# Reading side-chain changes in a minibinder against a phage protein

The target is a phage protein with this sequence: MSILSGVLVTRVTHGYGVSRKSGSPVPYDFAQVEYLAPANNVNKPECNITSWGYEVRQLALRNDAATIKELSDCPKLVAVDLVLEADPSNPTRNVVVAFQATKKPL

The starting minibinder has this sequence: SLPSIIAKAINSNYSPAQAAALGRAFLREAEADLRGKSEQSLLRDGGQSKDEIRSMIRETRAFLRQIKAAPEDEDLADRFQQKLRDFFLAD

Predicted complex (target, then binder):
Amino acid sequence: MSILSGVLVTRVTHGYGVSRKSGSPVPYDFAQVEYLAPANNVNKPECNITSWGYEVRQLALRNDAATIKELSDCPKLVAVDLVLEADPSNPTRNVVVAFQATKKPL
Amino acid sequence: SLPSIIAKAINSNYSPAQAAALGRAFLREAEADLRGKSEQSLLRDGGQSKDEIRSMIRETRAFLRQIKAAPEDEDLADRFQQKLRDFFLAD
Repeated sequence: MSILSGVLVTRVTHGYGVSRKSGSPVPYDFAQVEYLAPANNVNKPECNITSWGYEVRQLALRNDAATIKELSDCPKLVAVDLVLEADPSNPTRNVVVAFQATKKPL
Repeated sequence: SLPSIIAKAINSNYSPAQAAALGRAFLREAEADLRGKSEQSLLRDGGQSKDEIRSMIRETRAFLRQIKAAPEDEDLADRFQQKLRDFFLAD
């Protein structure tokens, strides 16, 4: 379990249905959280890019009804902390399982 | 196969290395479709023009170049996975 501190959630999505883009029906069911994090800088010998502001990032959301409901109620564009756990289906990646009032503002 | 790639692109939470493998698999299938199928067949079966497929191939090649230079860049891989998901979910 880890904490992603002080991010601004922009959108929580639960998408499900059937894609026919392959010419065959492909069922899908996914959930995610999109958020703003401080823009990254690049500092390499031949590439120096400084950015001021934010960039959109995303994390998978644990895809169960209770977690989706809780995160759907998360305040948007207000600094929060996201609670992360290892994804059981891909343990090298995290999923969002909850949010809490931020302890480390942007 | 393309249906398998779609399922992986939409339903998965991938590391940079996994996203790169997905991108390479997508290129193989997409390039085969451009060579082996007519415009009408692609539009009828999947609702995508050859230009839309070529555009996504271009995006995928750009991602593969970028992730090679930054093999652990999770944000880059997440952005690519989102673009591929959007490509397969577009109306």

All structures and binding outcomes here are computed, reflecting how good the predicted interface looks, and none rests on an experiment.

## Asn13Tyr

What happens when Asn13, in the loop after the binder's first helix, becomes tyrosine?

Result: The variant is predicted to bind far worse, so the starting design remains the reference, the best design so far. Asn13 hydrogen-bonds to target Asp87, Arg93 and the backbone of Asn94. Tyrosine still touches target Ala60 but trades that network for a bond to Gln32. Its ring is probably too long to fit where the compact amide does.

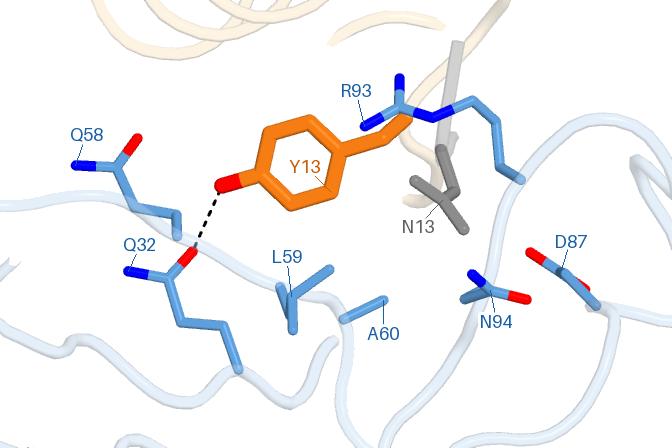
Asn13Tyr, with the old side chain gray, the new one orange, and target residues including Gln32, Asp87, Arg93 and Asn94 blue. The close-ups each come from a single predicted structure, whose polar contacts are dashed; a bond that most other predictions lack is treated as absent in the text.

## Ile10Leu

Does it matter if Ile10, in binder helix 1, becomes its isomer leucine?

Result: Predicted affinity increases, and Ile10Leu joins the reference. Isoleucine lies against target Tyr28 and Phe30, while leucine keeps only Tyr28. Elsewhere, binder Asp75 no longer sits near the like charge of target Glu55. Reduced repulsion or leucine's greater preference for helices may help, since the local contacts alone do not explain the gain.

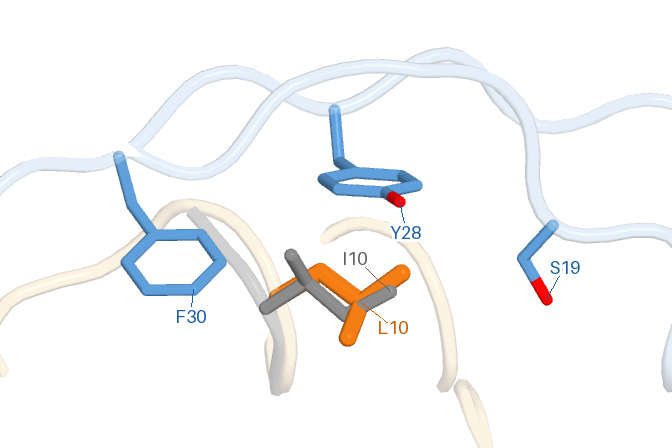
Ile10Leu beside target Ser19, Tyr28 and Phe30.

## Asp45Trp and Gln48Tyr

What do aromatic rings do in place of Asp45, in binder helix 3, and Gln48, in the following loop?

Result: The prediction is about level, and neither change is kept. Like aspartate, Trp45 only grazes the target. Tyr48 retains the contact with target Lys21 and adds Ser22, but binder Leu2, Pro3 and Ile6 lose contacts with that same target loop. The gains and losses may cancel.

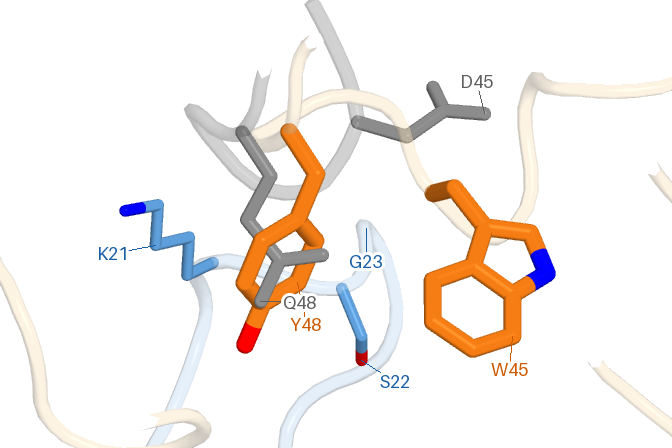
Asp45Trp and Gln48Tyr near target Lys21, Ser22 and Gly23.

## Asn11Leu and Gly46Tyr

How does the binder fare with leucine for Asn11 in helix 1 and tyrosine for Gly46 in helix 3?

Result: The modelled interaction gets much weaker, and the pair is dropped. Asn11 rests against target Tyr28 and hydrogen-bonds to the backbone of Pro27 and Asp29. Leucine's side chain cannot bond to a strand this way and finds no lasting contact. Tyr46 preserves glycine's backbone bond to target Lys21, so Asn11Leu is the likelier cause, though it is not tested alone.

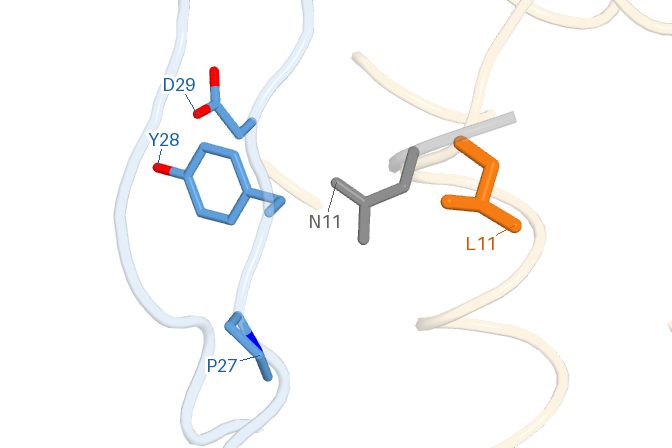
Asn11Leu alongside target Pro27, Tyr28 and Asp29.

## Asp91Ser

What if the binder's C-terminal residue, Asp91, becomes serine?

Result: Predicted affinity hardly moves, and the reference stands. Either residue only brushes target Lys21, suggesting that this side chain's charge contributes little. Binder Gln48 and Phe88 also stop leaning on that lysine, at no evident cost.

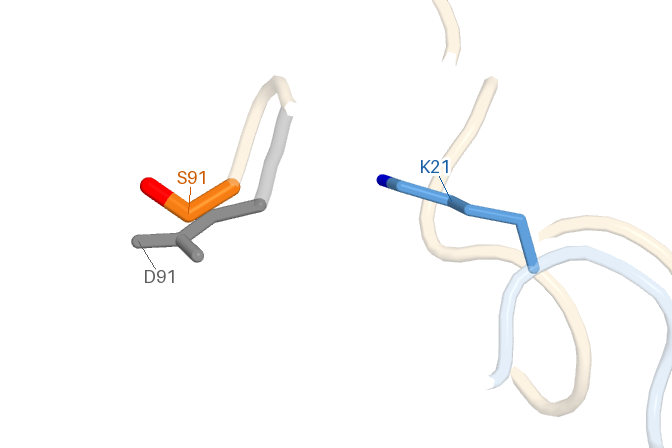
Asp91Ser with target Lys21.

## Asp45Asn

How does the prediction respond when Asp45, in binder helix 3, becomes its neutral counterpart asparagine?

Result: The variant is predicted to bind about as well and is not kept. Both side chains merely skim target Arg20 and Gly23. Aspartate has no salt bridge to that arginine, which may be why its charge is dispensable.

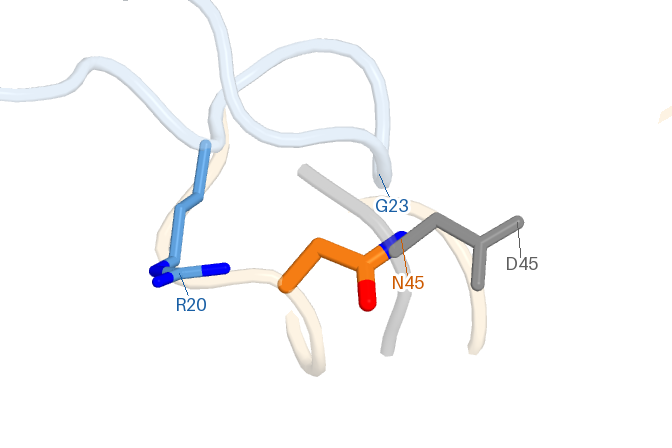
Asp45Asn near target Arg20 and Gly23.

## Asn13Ser and Leu89Tyr

What follows from shortening the binder's loop residue Asn13 to serine while Leu89, in helix 5, becomes tyrosine?

Result: This pair comes out far behind in the prediction and is discarded. The binder cannot be placed reliably on the target, so its new contacts are unknown. Serine may be too short for asparagine's hydrogen bonds, and tyrosine may crowd leucine's place by target Tyr28 and Phe30, but the effects cannot be separated.

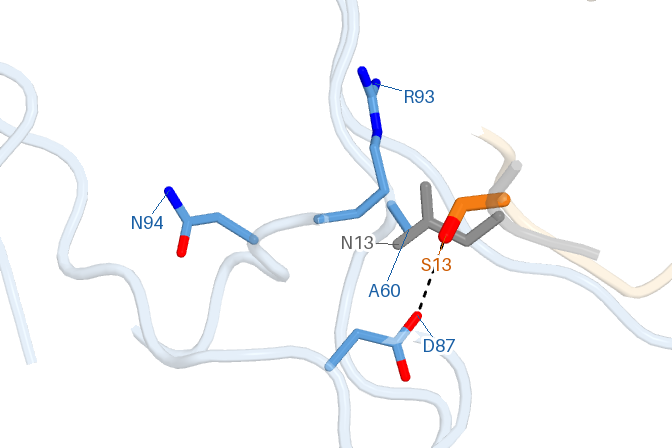
Asn13Ser with target Ala60, Asp87, Arg93 and Asn94.

## Pro3Ile

What is the effect of isoleucine in place of Pro3, near the start of binder helix 1?

Result: Predicted affinity decreases, so proline stays. Both residues touch target Ser22, but binder Leu2 now loses that serine, binder Gln48 loses target Lys21, and binder Asn13 loses its bond to the target's Asn94 backbone. Proline's rigid ring may set the start of the helix in a way that supports more distant contacts.

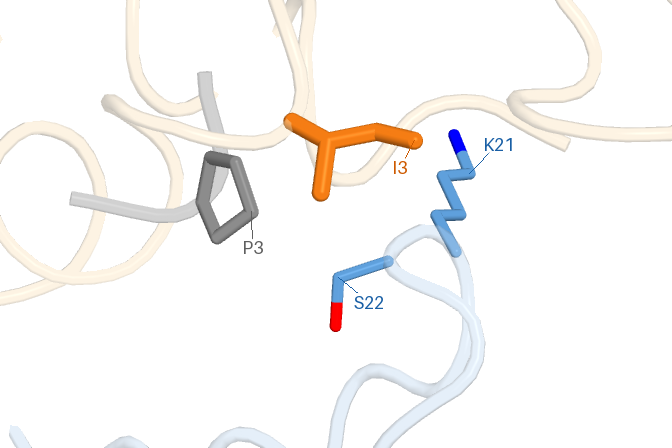
Pro3Ile near target Lys21 and Ser22, with the old binder laid onto the new pose.

## Glu74Met

How does methionine compare with Glu74 in binder helix 5?

Result: The modelled interaction gets weaker, and glutamate is retained. Glu74 forms a salt bridge with target Arg93, whereas methionine can only lie against it. Binder Asn13 also loses its hydrogen bond to that arginine. Nonpolar contact seems a poor substitute for the charge pair.

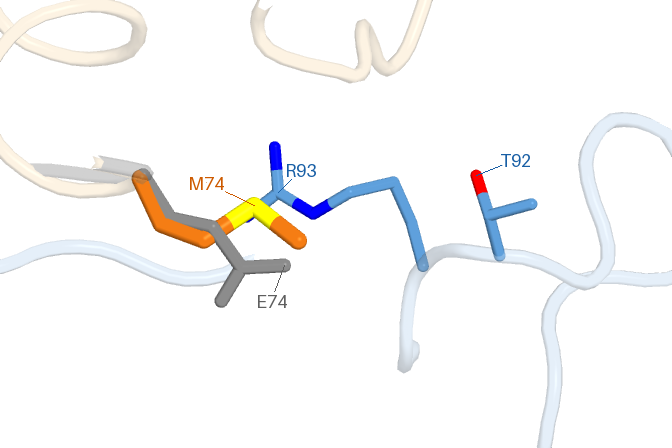
Glu74Met beside target Thr92 and Arg93.

## Leu89Glu

What happens if Leu89, at the end of binder helix 5, becomes glutamate?

Result: The variant is predicted to bind much worse and is set aside. Leucine nestles against target Tyr28 and Phe30, while glutamate keeps only Phe30. A carboxylate is costly to pull from water, and this aromatic patch probably offers too little in return.

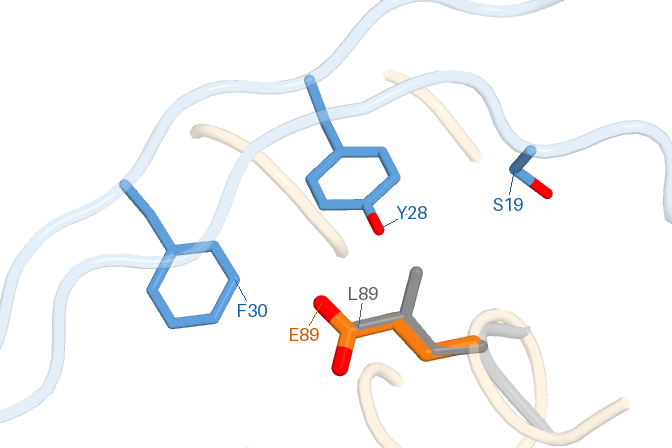
Leu89Glu with target Ser19, Tyr28 and Phe30.

## Leu2Phe

Does phenylalanine in place of Leu2, at the tip of binder helix 1, make a difference?

Result: The modelled interaction is essentially unchanged, and leucine stays. Leu2 touches target Ser22, which the ring only skims. That contact appears to matter little.

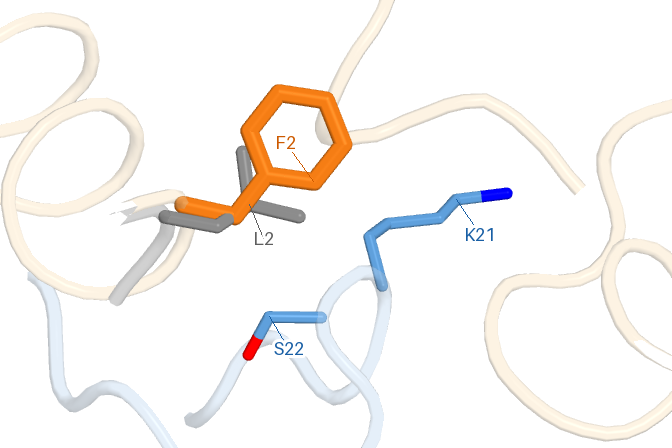
Leu2Phe near target Lys21 and Ser22.

## Ile6Ala

What comes of trimming Ile6, in binder helix 1, to alanine?

Result: The modelled interaction gets stronger, and Ile6Ala enters the reference. Isoleucine presses against target Lys21, Ser22 and Val26, whereas alanine scarcely reaches the latter two. Binder Pro3 gains contact with target Ser24, and binder Phe88 with target Ser22, although backbone bonds from binder Gly46 and Ala90 to target Lys21 disappear. A smaller side chain may let the target loop settle more comfortably against the binder.

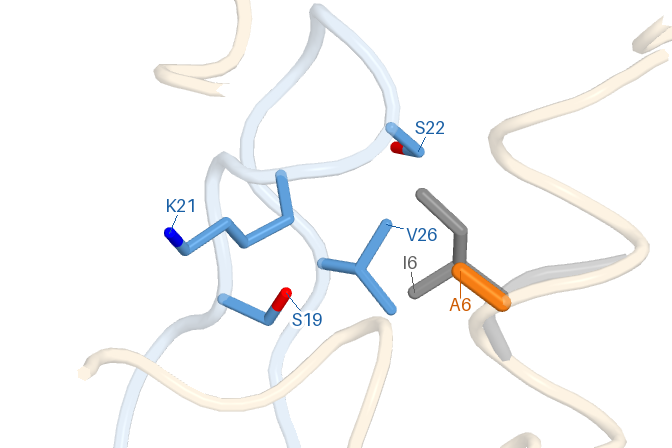
Ile6Ala among target Ser19, Lys21, Ser22 and Val26.

## Ala6Tyr

And if that same binder position, now Ala6, takes tyrosine?

Result: Predicted affinity decreases sharply, so alanine remains. Tyrosine reaches target Lys21 and Ser22, but binder Pro3 loses target Ser24, and binder Phe88 loses its backbone bond to target Ser19 and its contact with Lys21. Alanine, isoleucine and tyrosine rank from smallest to largest, which suggests that space here is limited.

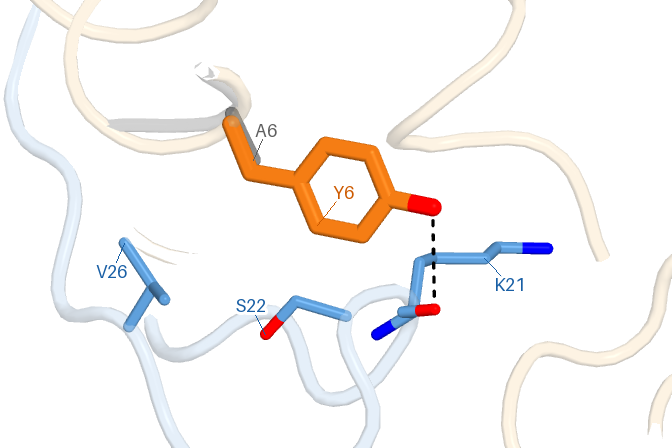
Ala6Tyr beside target Lys21, Ser22 and Val26.

## Asn13Tyr alongside Ala6 and Leu10

How does the loop change Asn13Tyr fare now that the binder carries Ala6 and Leu10?

Result: It comes out behind in the prediction, and asparagine stays. Tyrosine again exchanges the bonds to target Asp87, Arg93 and Asn94 for a bond to Gln32, and binder Glu74 loses its salt bridge to target Arg93. New contacts elsewhere, including a backbone bond from binder Ala69 to target Lys44, apparently do not compensate.

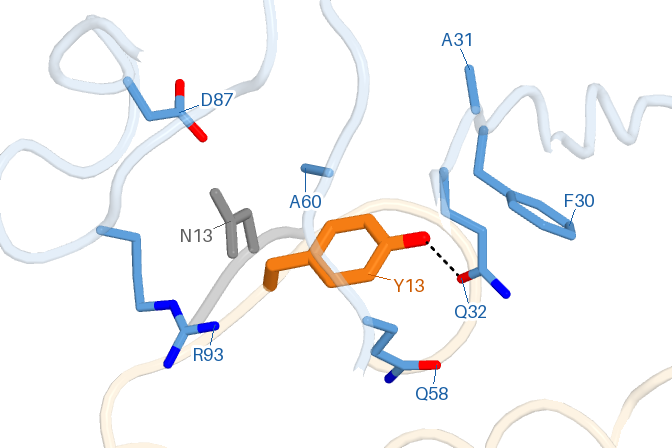
Asn13Tyr with target residues including Gln32, Ala60, Asp87 and Arg93.

## Tyr14Leu and Asp75Gln

What happens when the binder's loop residue Tyr14 becomes leucine and Asp75, in helix 5, becomes glutamine?

Result: The variant is predicted to bind better, and both changes pass into the reference. Residue 14 bonds to target Arg93 through its backbone with either side chain. Gln75 stays against target Arg57, replacing a salt bridge with a hydrogen bond. Binder Glu74 and Asp78 gain close contact with target Arg93 and Gln58 respectively, while binder Asn13 loses its bond to that Arg93. A neutral amide may suit a surface where Arg57 neighbors the acidic Glu55, but neither change can be credited alone.

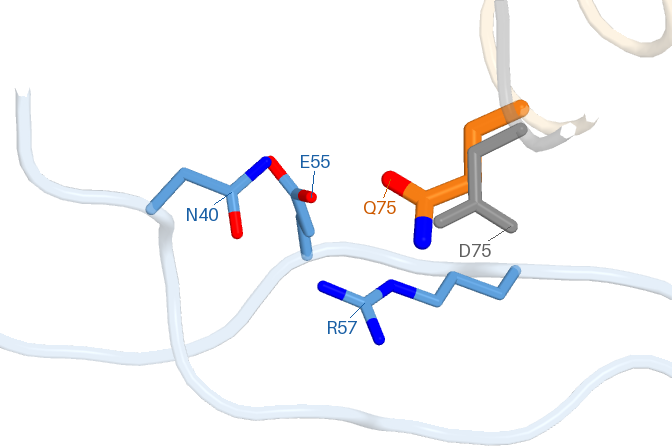
Asp75Gln near target Asn40, Glu55 and Arg57.

## Gln48Tyr and Gln75His

How does the binder respond to tyrosine at loop residue Gln48 together with histidine at Gln75 in helix 5?

Result: Predicted affinity stays about the same, so both glutamines remain. Tyr48 lies against target Lys21 as glutamine does, and His75 reproduces the contact and hydrogen bond with target Arg57. Each replacement seems to do its predecessor's job.

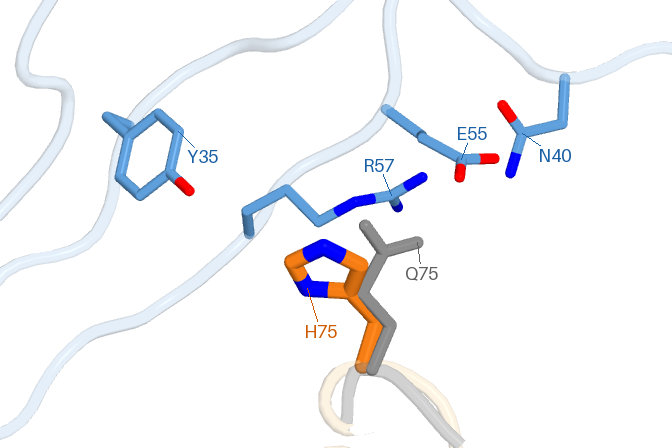
Gln75His with target Tyr35, Asn40, Glu55 and Arg57.

## Gln18Glu and Asp91Val

What about glutamate for Gln18, in binder helix 2, combined with valine for the terminal Asp91?

Result: The pair roughly ties with the reference in the prediction and is not adopted. Glu18 keeps the hydrogen bond to target Asn90, plausibly because both acid and amide can accept one. Val91 has no persistent target contact, but aspartate has only a marginal one, with Lys21, to give up.

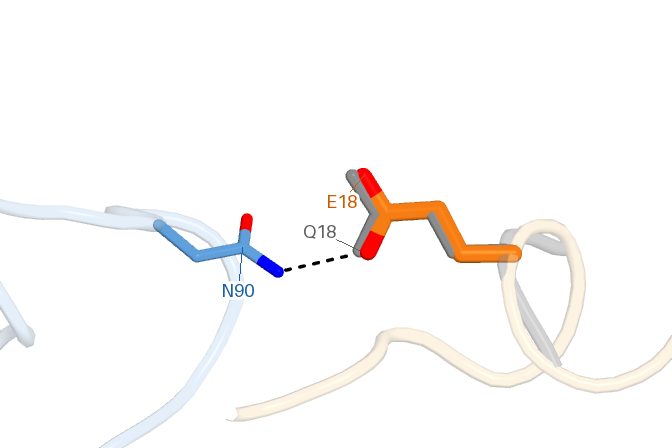
Gln18Glu beside target Asn90.

## The best design and what the predictions favor

The best design carries Ile6Ala, Ile10Leu, Tyr14Leu and Asp75Gln. It is predicted to bind far better than the start, and its interface is modelled with confidence.

Its sequence is: SLPSIAAKALNSNLSPAQAAALGRAFLREAEADLRGKSEQSLLRDGGQSKDEIRSMIRETRAFLRQIKAAPEDEQLADRFQQKLRDFFLAD

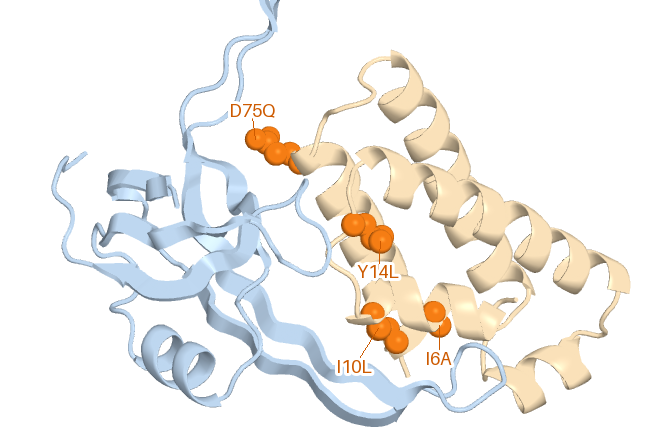
The whole final complex, with the target pale blue, the binder pale orange, and side chains that differ from the start as orange spheres.

The predictions favor compact polar side chains where the target offers hydrogen bonds. Binder Asn13 reaches target Asp87 and the Asn94 backbone, and tyrosine there falls behind in both backgrounds. Binder Asn11 bonds to the target backbone at Pro27 and Asp29, though the evidence for its importance comes from a paired change.

At the target's aromatic patch around Tyr28, the predictions favor leucine at binder positions 10 and 89. Beside the target loop from Lys21 to Ser24, they favor a small residue at binder position 6 and proline at 3. Target Arg93 pairs with binder Glu74 and Asp78, although the latter is never varied, while target Arg57 is served about equally by glutamine or histidine at binder position 75.

Binder positions 2, 18, 45, 48 and 91 tolerate the replacements tried, without predicted gain. The changes to avoid are bulk at 6 or 13, a negative charge at 89, and nonpolar replacement of Glu74 or, probably, Asn11.